Designing an antibody Fv against a Streptomyces Roadblock/LAMTOR2 protein

An arginine sits in a loop just past the end of a helix on the target, a Roadblock/LAMTOR2 domain-containing protein from Streptomyces. Around it lies a site rich in charged side chains. All structures and outcomes here come from computation, not from measurement.

Target sequence: MTIEPRIREELHTLRDQVRHFQGGMVASVDGMVIAHDLPDIEPDGLAALTAAAIGVAKRLTEATGQGSFEESLTRGATGYIAAYSAGRRAVLTAVASTDTNVGRLHLQARKAAERIGALVDTAPHR

Starting antibody Fv: VH: EVQLQQSGPELVQPGASVKISCKTSGYARTFRRVHWVKQSHGKSLEWIGGIHMNDGFTSYKQSFKDKATLTVDKSSSTAYMELNSLTSEDSAVYYCATNGLVYWGQGTLVTVSA VL: DILLTQSPAILSVSPGERVSFSCRASQSVEDNLHWFQQRINGSPRLLIEYADDLASGIPSRFSGSGSGTDFTLTINSVESEDIADYYCQQNEYLPPTFGSGTKLEIK

The predicted pose of the binder on its target:
């Protein structure tokens, strides 16, 4: 698996760069896990849920004339789940506590998503 | 709370190897990567590499790829760094750190005898 | 690798004086620059994260400023317990790197 370790490095780096980061995952837009750093969350279930949520978010941006989907943020009582387009074929999902600085999360996650998207979009199909 | 306890000082001969341990304790959803940092006599701090406790995934600074080997024992929550082919330039204090360099061990002095 | 240049190498001040430490990065690290204190025989201790955010438990006499390539750590009124080495550290790019340090002495 030539790209999975490189994507895991991106997830680990993001954890180091963002205080209160709790975990990350990269999945295909179809909801298939590519790599994850999720100590307490079942990755296949999260991947399916995020694919569905992004499908709805894409319809929202279309219906309101806001352009292509780029990112979404869901705030729960104790934390955030953020999703970022990672190229054409993947989505980066980040989980962090409500103590996280959301601006820093977005800044670093967008950079990670760009690099991950480049890796996934250029990888041979399997 | 979060604690990193390192193994004690080492006095070793040139050409030998040494293995330093770093036992992590405390509840730590947010620290899965243990970093290793070298501090040479004087003042320099230099990142050696990091290892994830959950899967053993490693990354190394290029200059340490042939010098250091990082491993973990998940059952004991202990990270290890082995330094090989020791020379006097390897004499230093070595730290482990986690949570993005927020929590640090007490350091392990390695002295390569002249 | 990102080079962090700290100046001066040694600062010697009297108690109660204001002191500033300089750190310059070889390229922009945005705000991903952190400051550590290391007392003699001690481990590094985080003082400031993200250029200007005071870490938990750190006295308010410490402050940080800067972005991009130029950063400053300031102690408003130096106390004897502040005798230590001070390091900047960037985490924007792998590998993370540290500055060469500035030693604070009190006369």
């Amino acid at each position: 698996m030539t790209i999975e370790p490189r994507i895991r490095e991106e997830l680990h780096t993001l954890r180091d760069q963002v205080r209160h980061f709790q975990g990350g995952m990269v999945a295909s837009v179809d909801g298939m896990v590519i790599a994850h750093d999720l100590p307490d969350i079942e990755p296949d279930g999260l991947a399916a849920l995020t694919a569905a949520a992004i499908g709805v978010a894409k319809r929202l941006t279309e219906a309101t004339g806001q352009g292509s989907f780029e990112e979404s943020l869901t705030r729960g009582a104790t934390g955030y789940i953020a999703a970022y387009s990672a190229g054409r074929r993947a989505v980066l999902t980040a989980v962090a506590s409500t103590d996280t600085n959301v601006g820093r999360l977005h800044l670093q996650a967008r950079k990670a998503a760009e690099r991950i998207g480049a890796l996934v979009d250029t990888a041979p199909h399997r | 709370e979060v604690q990193l306890q390192q193994s004690g000082p080492e006095l070793v001969q040139p050409g030998a190897s040494v293995k330093i341990s770093c036992k992590t304790s405390g509840y730590a959803r947010t620290f899965r990567r243990v970093h290793w940092v070298k501090q040479s006599h004087g003042k320099s701090l230099e990142w050696i590499g990091g290892i994830h406790m959950n899967d053993g995934f490693t990354s190394y600074k290029q200059s340490f790829k042939d010098k250091a080997t990082l491993t973990v024992d998940k059952s004991s929550s202990t990270a290890y760094m082995e330094l090989n082919s020791l020379t006097s330039e390897d004499s230093a204090v070595y730290y482990c750190a986690t949570n993005g360099l927020v929590y640090w061990g007490q350091g392990t002095l390695v002295t390569v005898s002249a | 690798d990102i080079l962090l240049t700290q100046s001066p190498a040694i600062l010697s001040v009297s108690p109660g004086e204001r002191v500033s430490f300089s750190c310059r990065a070889s390229q922009s690290v945005e705000d991903n620059l952190h400051w550590f204190q290391q007392r003699i025989n001690g481990s590094p201790r985080l003082l400031i994260e993200y250029a200007d955010d005071l870490a938990s438990g750190i006295p308010s006499r410490f402050s940080g400023s800067g972005s991009g390539t130029d950063f400053t750590l300031t102690i408003n009124s130096v106390e004897s317990e502040d005798i230590a080495d001070y390091y900047c550290q960037q985490n924007e790019y792998l590998p993370p790197t540290f500055g060469s340090g500035t030693k604070l002495e009190i006369k």

Numbering is sequential along each chain. Binder residues are marked heavy or light, and each round is compared with the reference, the best design so far.

Round 1. Heavy R33Y in CDR-H1 comes with heavy S59N in CDR-H2. The arginine forms salt bridges with target E9 and D16 and rests against H12, while the serine only grazes E9. One would expect this variant to bind far more weakly, and the reference stands. The model cannot place the binder with confidence, so there are no new contacts to read. Losing the salt bridges may contribute, but the edits cannot be judged separately.

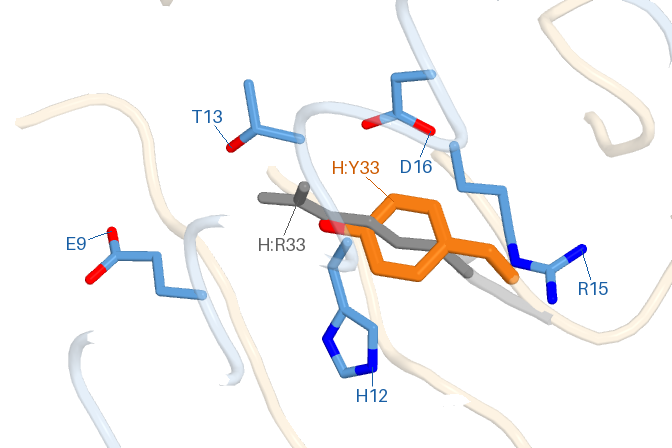
Heavy R33Y with target E9, H12, T13, R15 and D16, showing the old side chain in gray, the new one in orange and target residues in blue. Dashes in these pictures mark polar contacts in a single prediction; the text follows the consensus of the predictions, so the two can differ.

Round 2. Light D53E lengthens a CDR-L2 acid that pairs with target R104. With it introduced, predicted affinity rises, and the variant becomes the reference. The salt bridge remains, and the extra methylene may let the carboxylate meet the arginine with less strain.

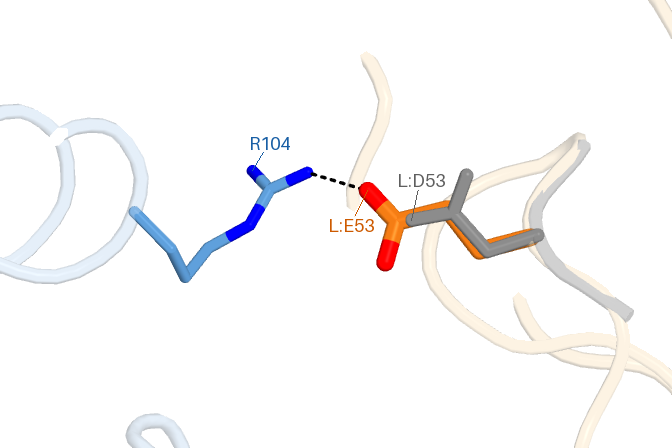
Light D53E with target R104, the old binder laid onto the new pose.

Round 3. Heavy V102L enlarges a CDR-H3 residue that brushes target R19, and light E30D shortens a CDR-L1 acid paired with target K111. With both adopted, the target should be held more tightly, by prediction, and both carry forward. Leucine lies against R19, aspartate keeps the salt bridge, and heavy N99 gains a backbone hydrogen bond to R19, though some contacts elsewhere lapse. Better cover for R19 is a plausible cause, but neither edit is tested alone.

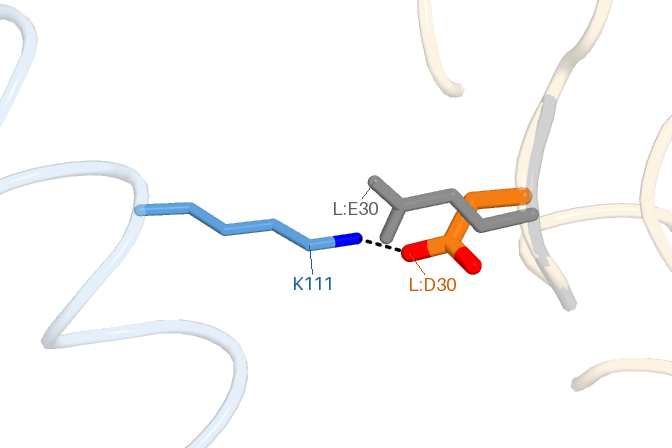
Light E30D with target K111.

Round 4. Heavy F31Y adds a hydroxyl to a CDR-H1 residue that touches target P39 and hydrogen-bonds through its backbone to R15. Engineered into the reference, it roughly preserves modelled binding and is not kept. The ring stays against P39, the backbone bond disappears, and the hydroxyl seems to find no partner.

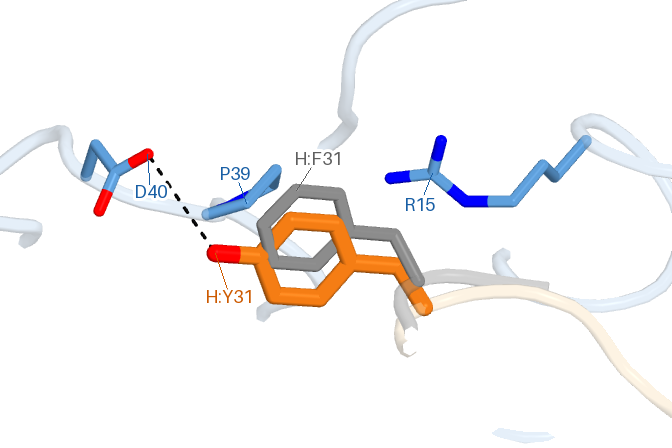
Heavy F31Y with target R15, P39 and D40.

Round 5. Light E92W replaces a CDR-L3 acid, salt-bridged to target K111, with a large aromatic. One would expect weaker binding, so the edit is dropped. Tryptophan spreads over target L107, Q108 and K111 and makes a backbone hydrogen bond to Q17. However, K111 loses its salt bridges to both this position and light D30, and the added surface apparently cannot compensate.

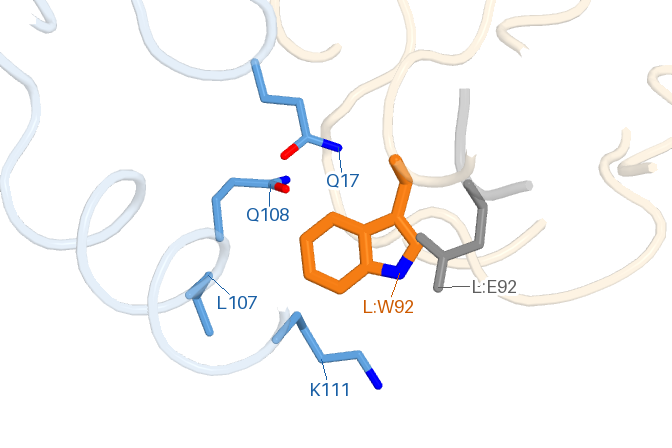
Light E92W with target Q17, L107, Q108 and K111.

Round 6. Light D30Y puts an aromatic in place of the other acid paired with target K111. Predicted affinity falls, and the reference is unchanged. Tyrosine leans on the lysine but cannot balance its charge. Together with the previous round, this suggests that K111 prefers carboxylates to rings.

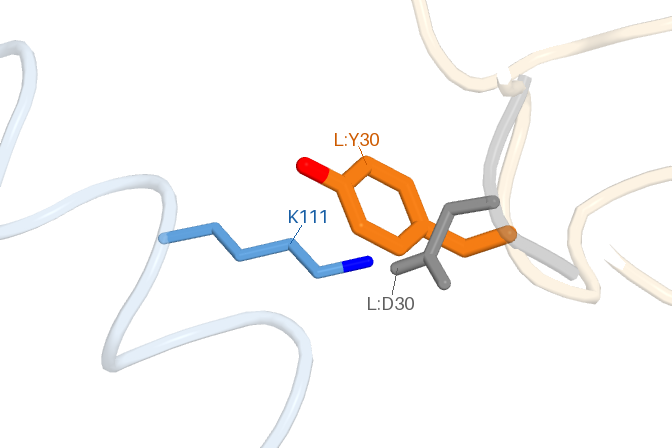
Light D30Y with target K111.

Round 7. Heavy N99R changes a CDR-H3 residue whose backbone hydrogen-bonds to target R19. Should it be adopted, the model has the target held more weakly, so it is set aside. The new arginine lies against R19 and the backbone bond is gone. Repulsion between the neighboring positive charges is the likely cost.

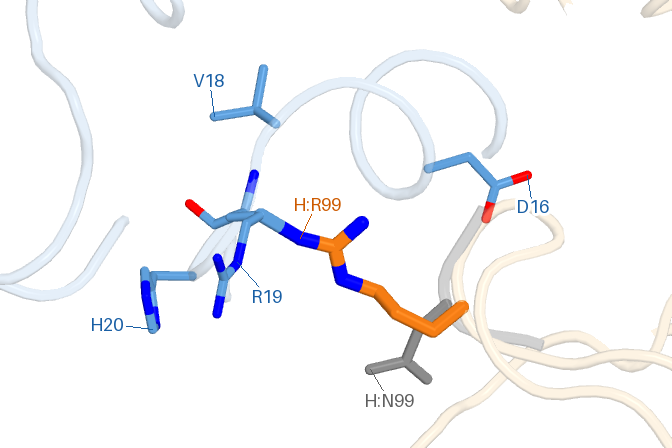
Heavy N99R with target D16, V18, R19 and H20.

Round 8. Light E49N makes a framework residue shorter and neutral, where the glutamate forms a salt bridge with target R19. The edit greatly loosens computed binding and is discarded. Asparagine scarcely reaches R19, and heavy N99 and L102 lose their hold on it too. The damage may reflect this wider loss of contact around the arginine.

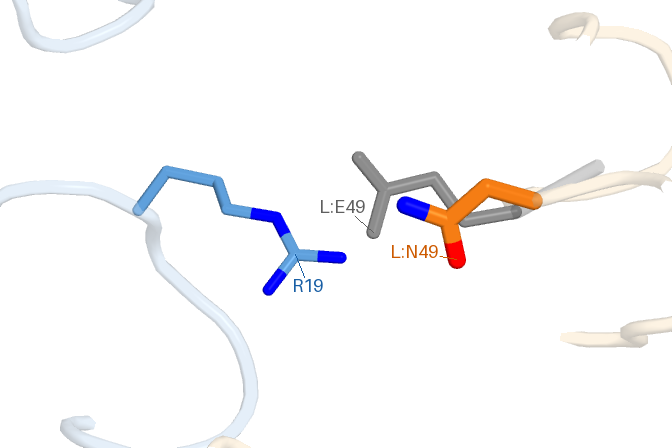
Light E49N with target R19.

Round 9. Light N32Q lengthens a CDR-L1 amide that only skims target Q17. One would expect much tighter binding, and this variant becomes the reference. Glutamine hydrogen-bonds to the backbone of Q17 and nestles against Q17 and Q108. Nearby, light Y50 settles onto Q17 and light D30 onto target L107. The added reach probably fills a gap between the target's helices with suitably polar chemistry.

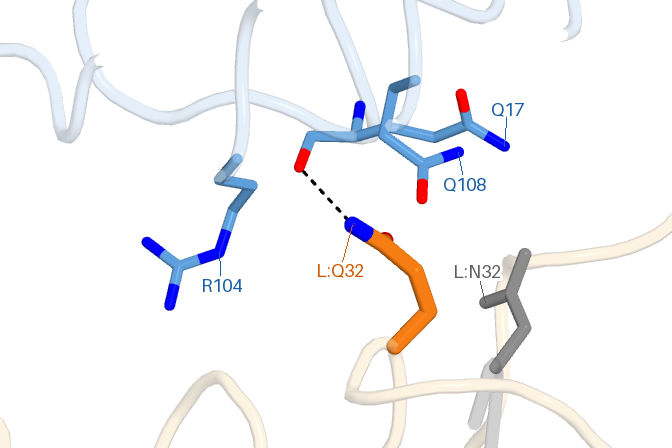
Light N32Q with target Q17, R104 and Q108.

Round 10. Light D31E extends a CDR-L1 acid paired with target R104. Predicted affinity holds about steady, and aspartate stays. The salt bridge survives, while light D30 slips off target L107. Either length of acid seems to serve here.

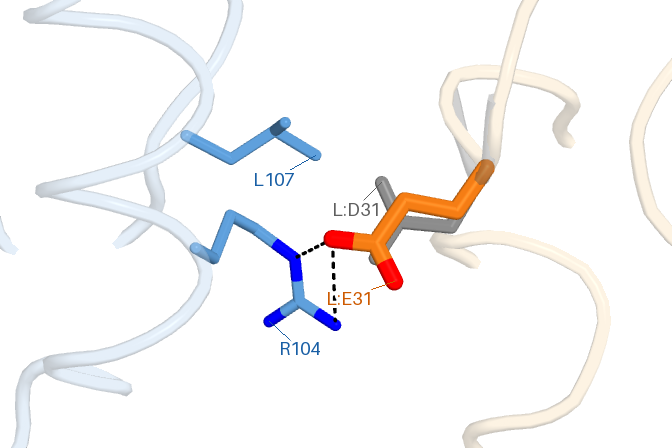
Light D31E with target R104 and L107.

Round 11. Heavy F57L swaps out a CDR-H2 ring that lies across target P5, R8 and H12. With leucine, the target is predicted to be held about equally tightly, and the edit is not retained. The new side chain covers R8, E9 and H12, suggesting that this helix face accepts nonpolar bulk with or without a ring.

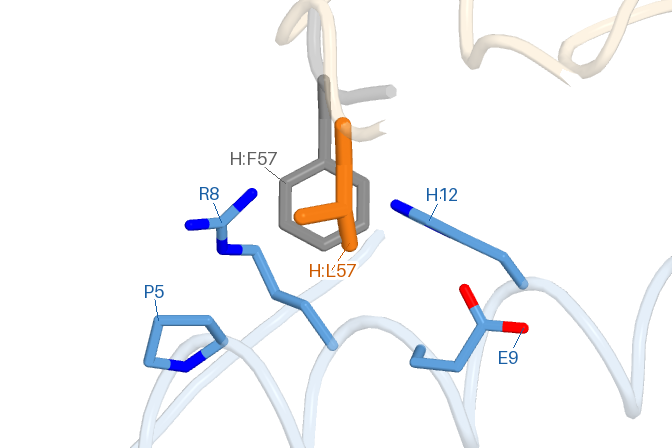
Heavy F57L with target P5, R8, E9 and H12.

Round 12. Heavy T30I in CDR-H1 accompanies heavy N99T. The old threonine touches target H20, and the asparagine now rests on target R15. Together the edits leave modelled binding about the same, and neither is kept. Isoleucine finds no lasting contact, heavy T99 meets R15 and D16, and heavy R32 gains a salt bridge to target D37. Gains and losses may cancel.

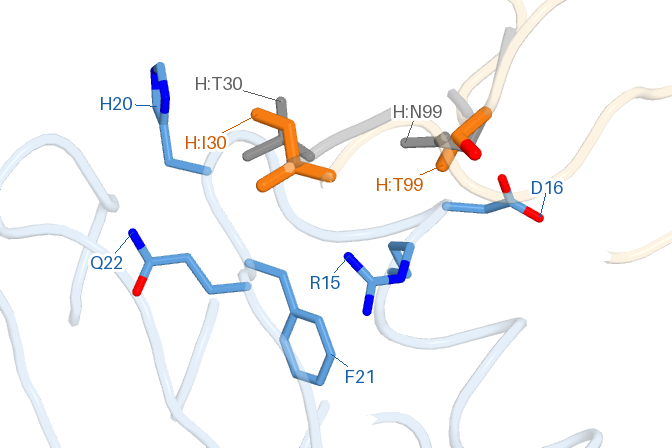
Heavy N99T and T30I with target R15, D16, H20, F21 and Q22.

Round 13. Heavy F31Y returns, now in a reference where the phenylalanine has no stable contact with the target. One would expect much the same affinity, and phenylalanine stays. Tyrosine also remains clear of the target, which probably explains the indifference, although heavy L102 loses touch with target R19.

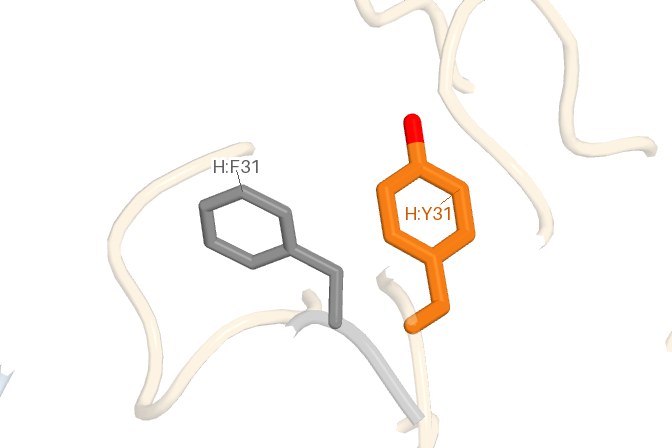
Heavy F31Y, with no target residue near enough to be drawn.

Round 14. Light E49L puts a nonpolar side chain in place of the glutamate paired with target R19. Computed affinity is essentially unchanged, and the reference remains. Leucine lies along R19, and heavy Y103 gains a hydrogen bond to it. Unlike asparagine in round 8, leucine keeps the arginine engaged, so contact may matter more than charge, though the two were tried in different references.

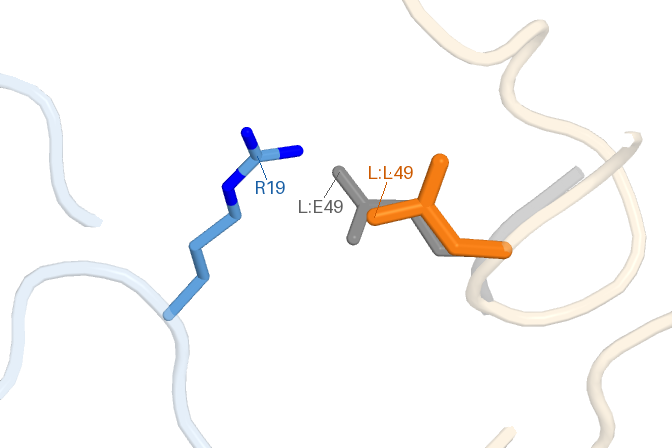
Light E49L with target R19.

Round 15. Heavy R33L is combined with light Y50D in CDR-L2. The arginine bridges target E9 and D16 and touches H12; the tyrosine hydrogen-bonds to the backbone of target Q17 and R19 and contacts both, along with R104. The pair should hold the target about as tightly, the model predicts, and is not adopted. Leucine rests on H12 and R15, aspartate pairs with R104, and heavy R32 gains a salt bridge to target D40. These may offset the lost bonds, so missing heavy R33 salt bridges need not, by themselves, explain round 1.

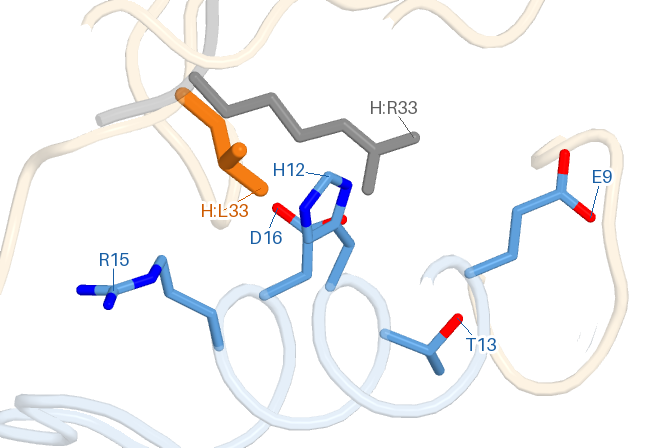
Heavy R33L with target E9, H12, T13, R15 and D16.

The best design is the reference from round 9, carrying heavy V102L and light E30D, N32Q and D53E. It is predicted to bind far more tightly than the start, with a confidently modelled interface.

Final antibody Fv: VH: EVQLQQSGPELVQPGASVKISCKTSGYARTFRRVHWVKQSHGKSLEWIGGIHMNDGFTSYKQSFKDKATLTVDKSSSTAYMELNSLTSEDSAVYYCATNGLLYWGQGTLVTVSA VL: DILLTQSPAILSVSPGERVSFSCRASQSVDDQLHWFQQRINGSPRLLIEYADELASGIPSRFSGSGSGTDFTLTINSVESEDIADYYCQQNEYLPPTFGSGTKLEIK

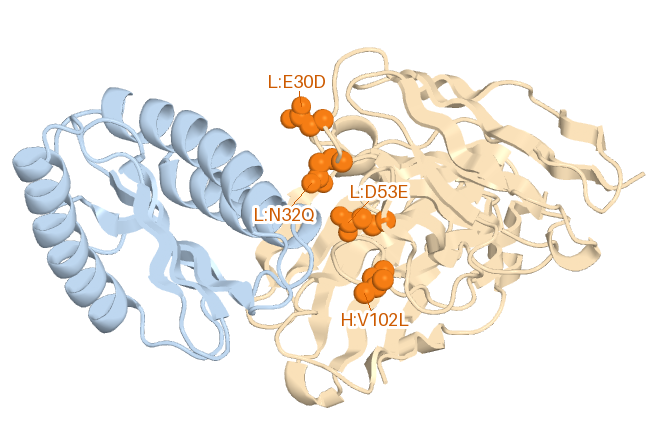
The final complex, with the target in pale blue, the binder in pale orange and side chains that differ from the start as orange spheres.

Against this target, the predictions favor acids facing the basic helix: light 30 and 92 for target K111, and light 31 and 53 for target R104, with glutamate preferred at light 53. They favor glutamine at light 32, long enough to reach target Q17 and Q108. Target R19 is best kept enclosed, with glutamate or leucine at light 49 and, less certainly, leucine at heavy 102. On the other helix, phenylalanine or leucine suits heavy 57, and arginine at heavy 33 pairs with target E9 and D16, though it appears replaceable in some settings. The changes to avoid are aromatics in place of the K111 partners, arginine at heavy 99, asparagine at light 49, and heavy R33Y combined with S59N.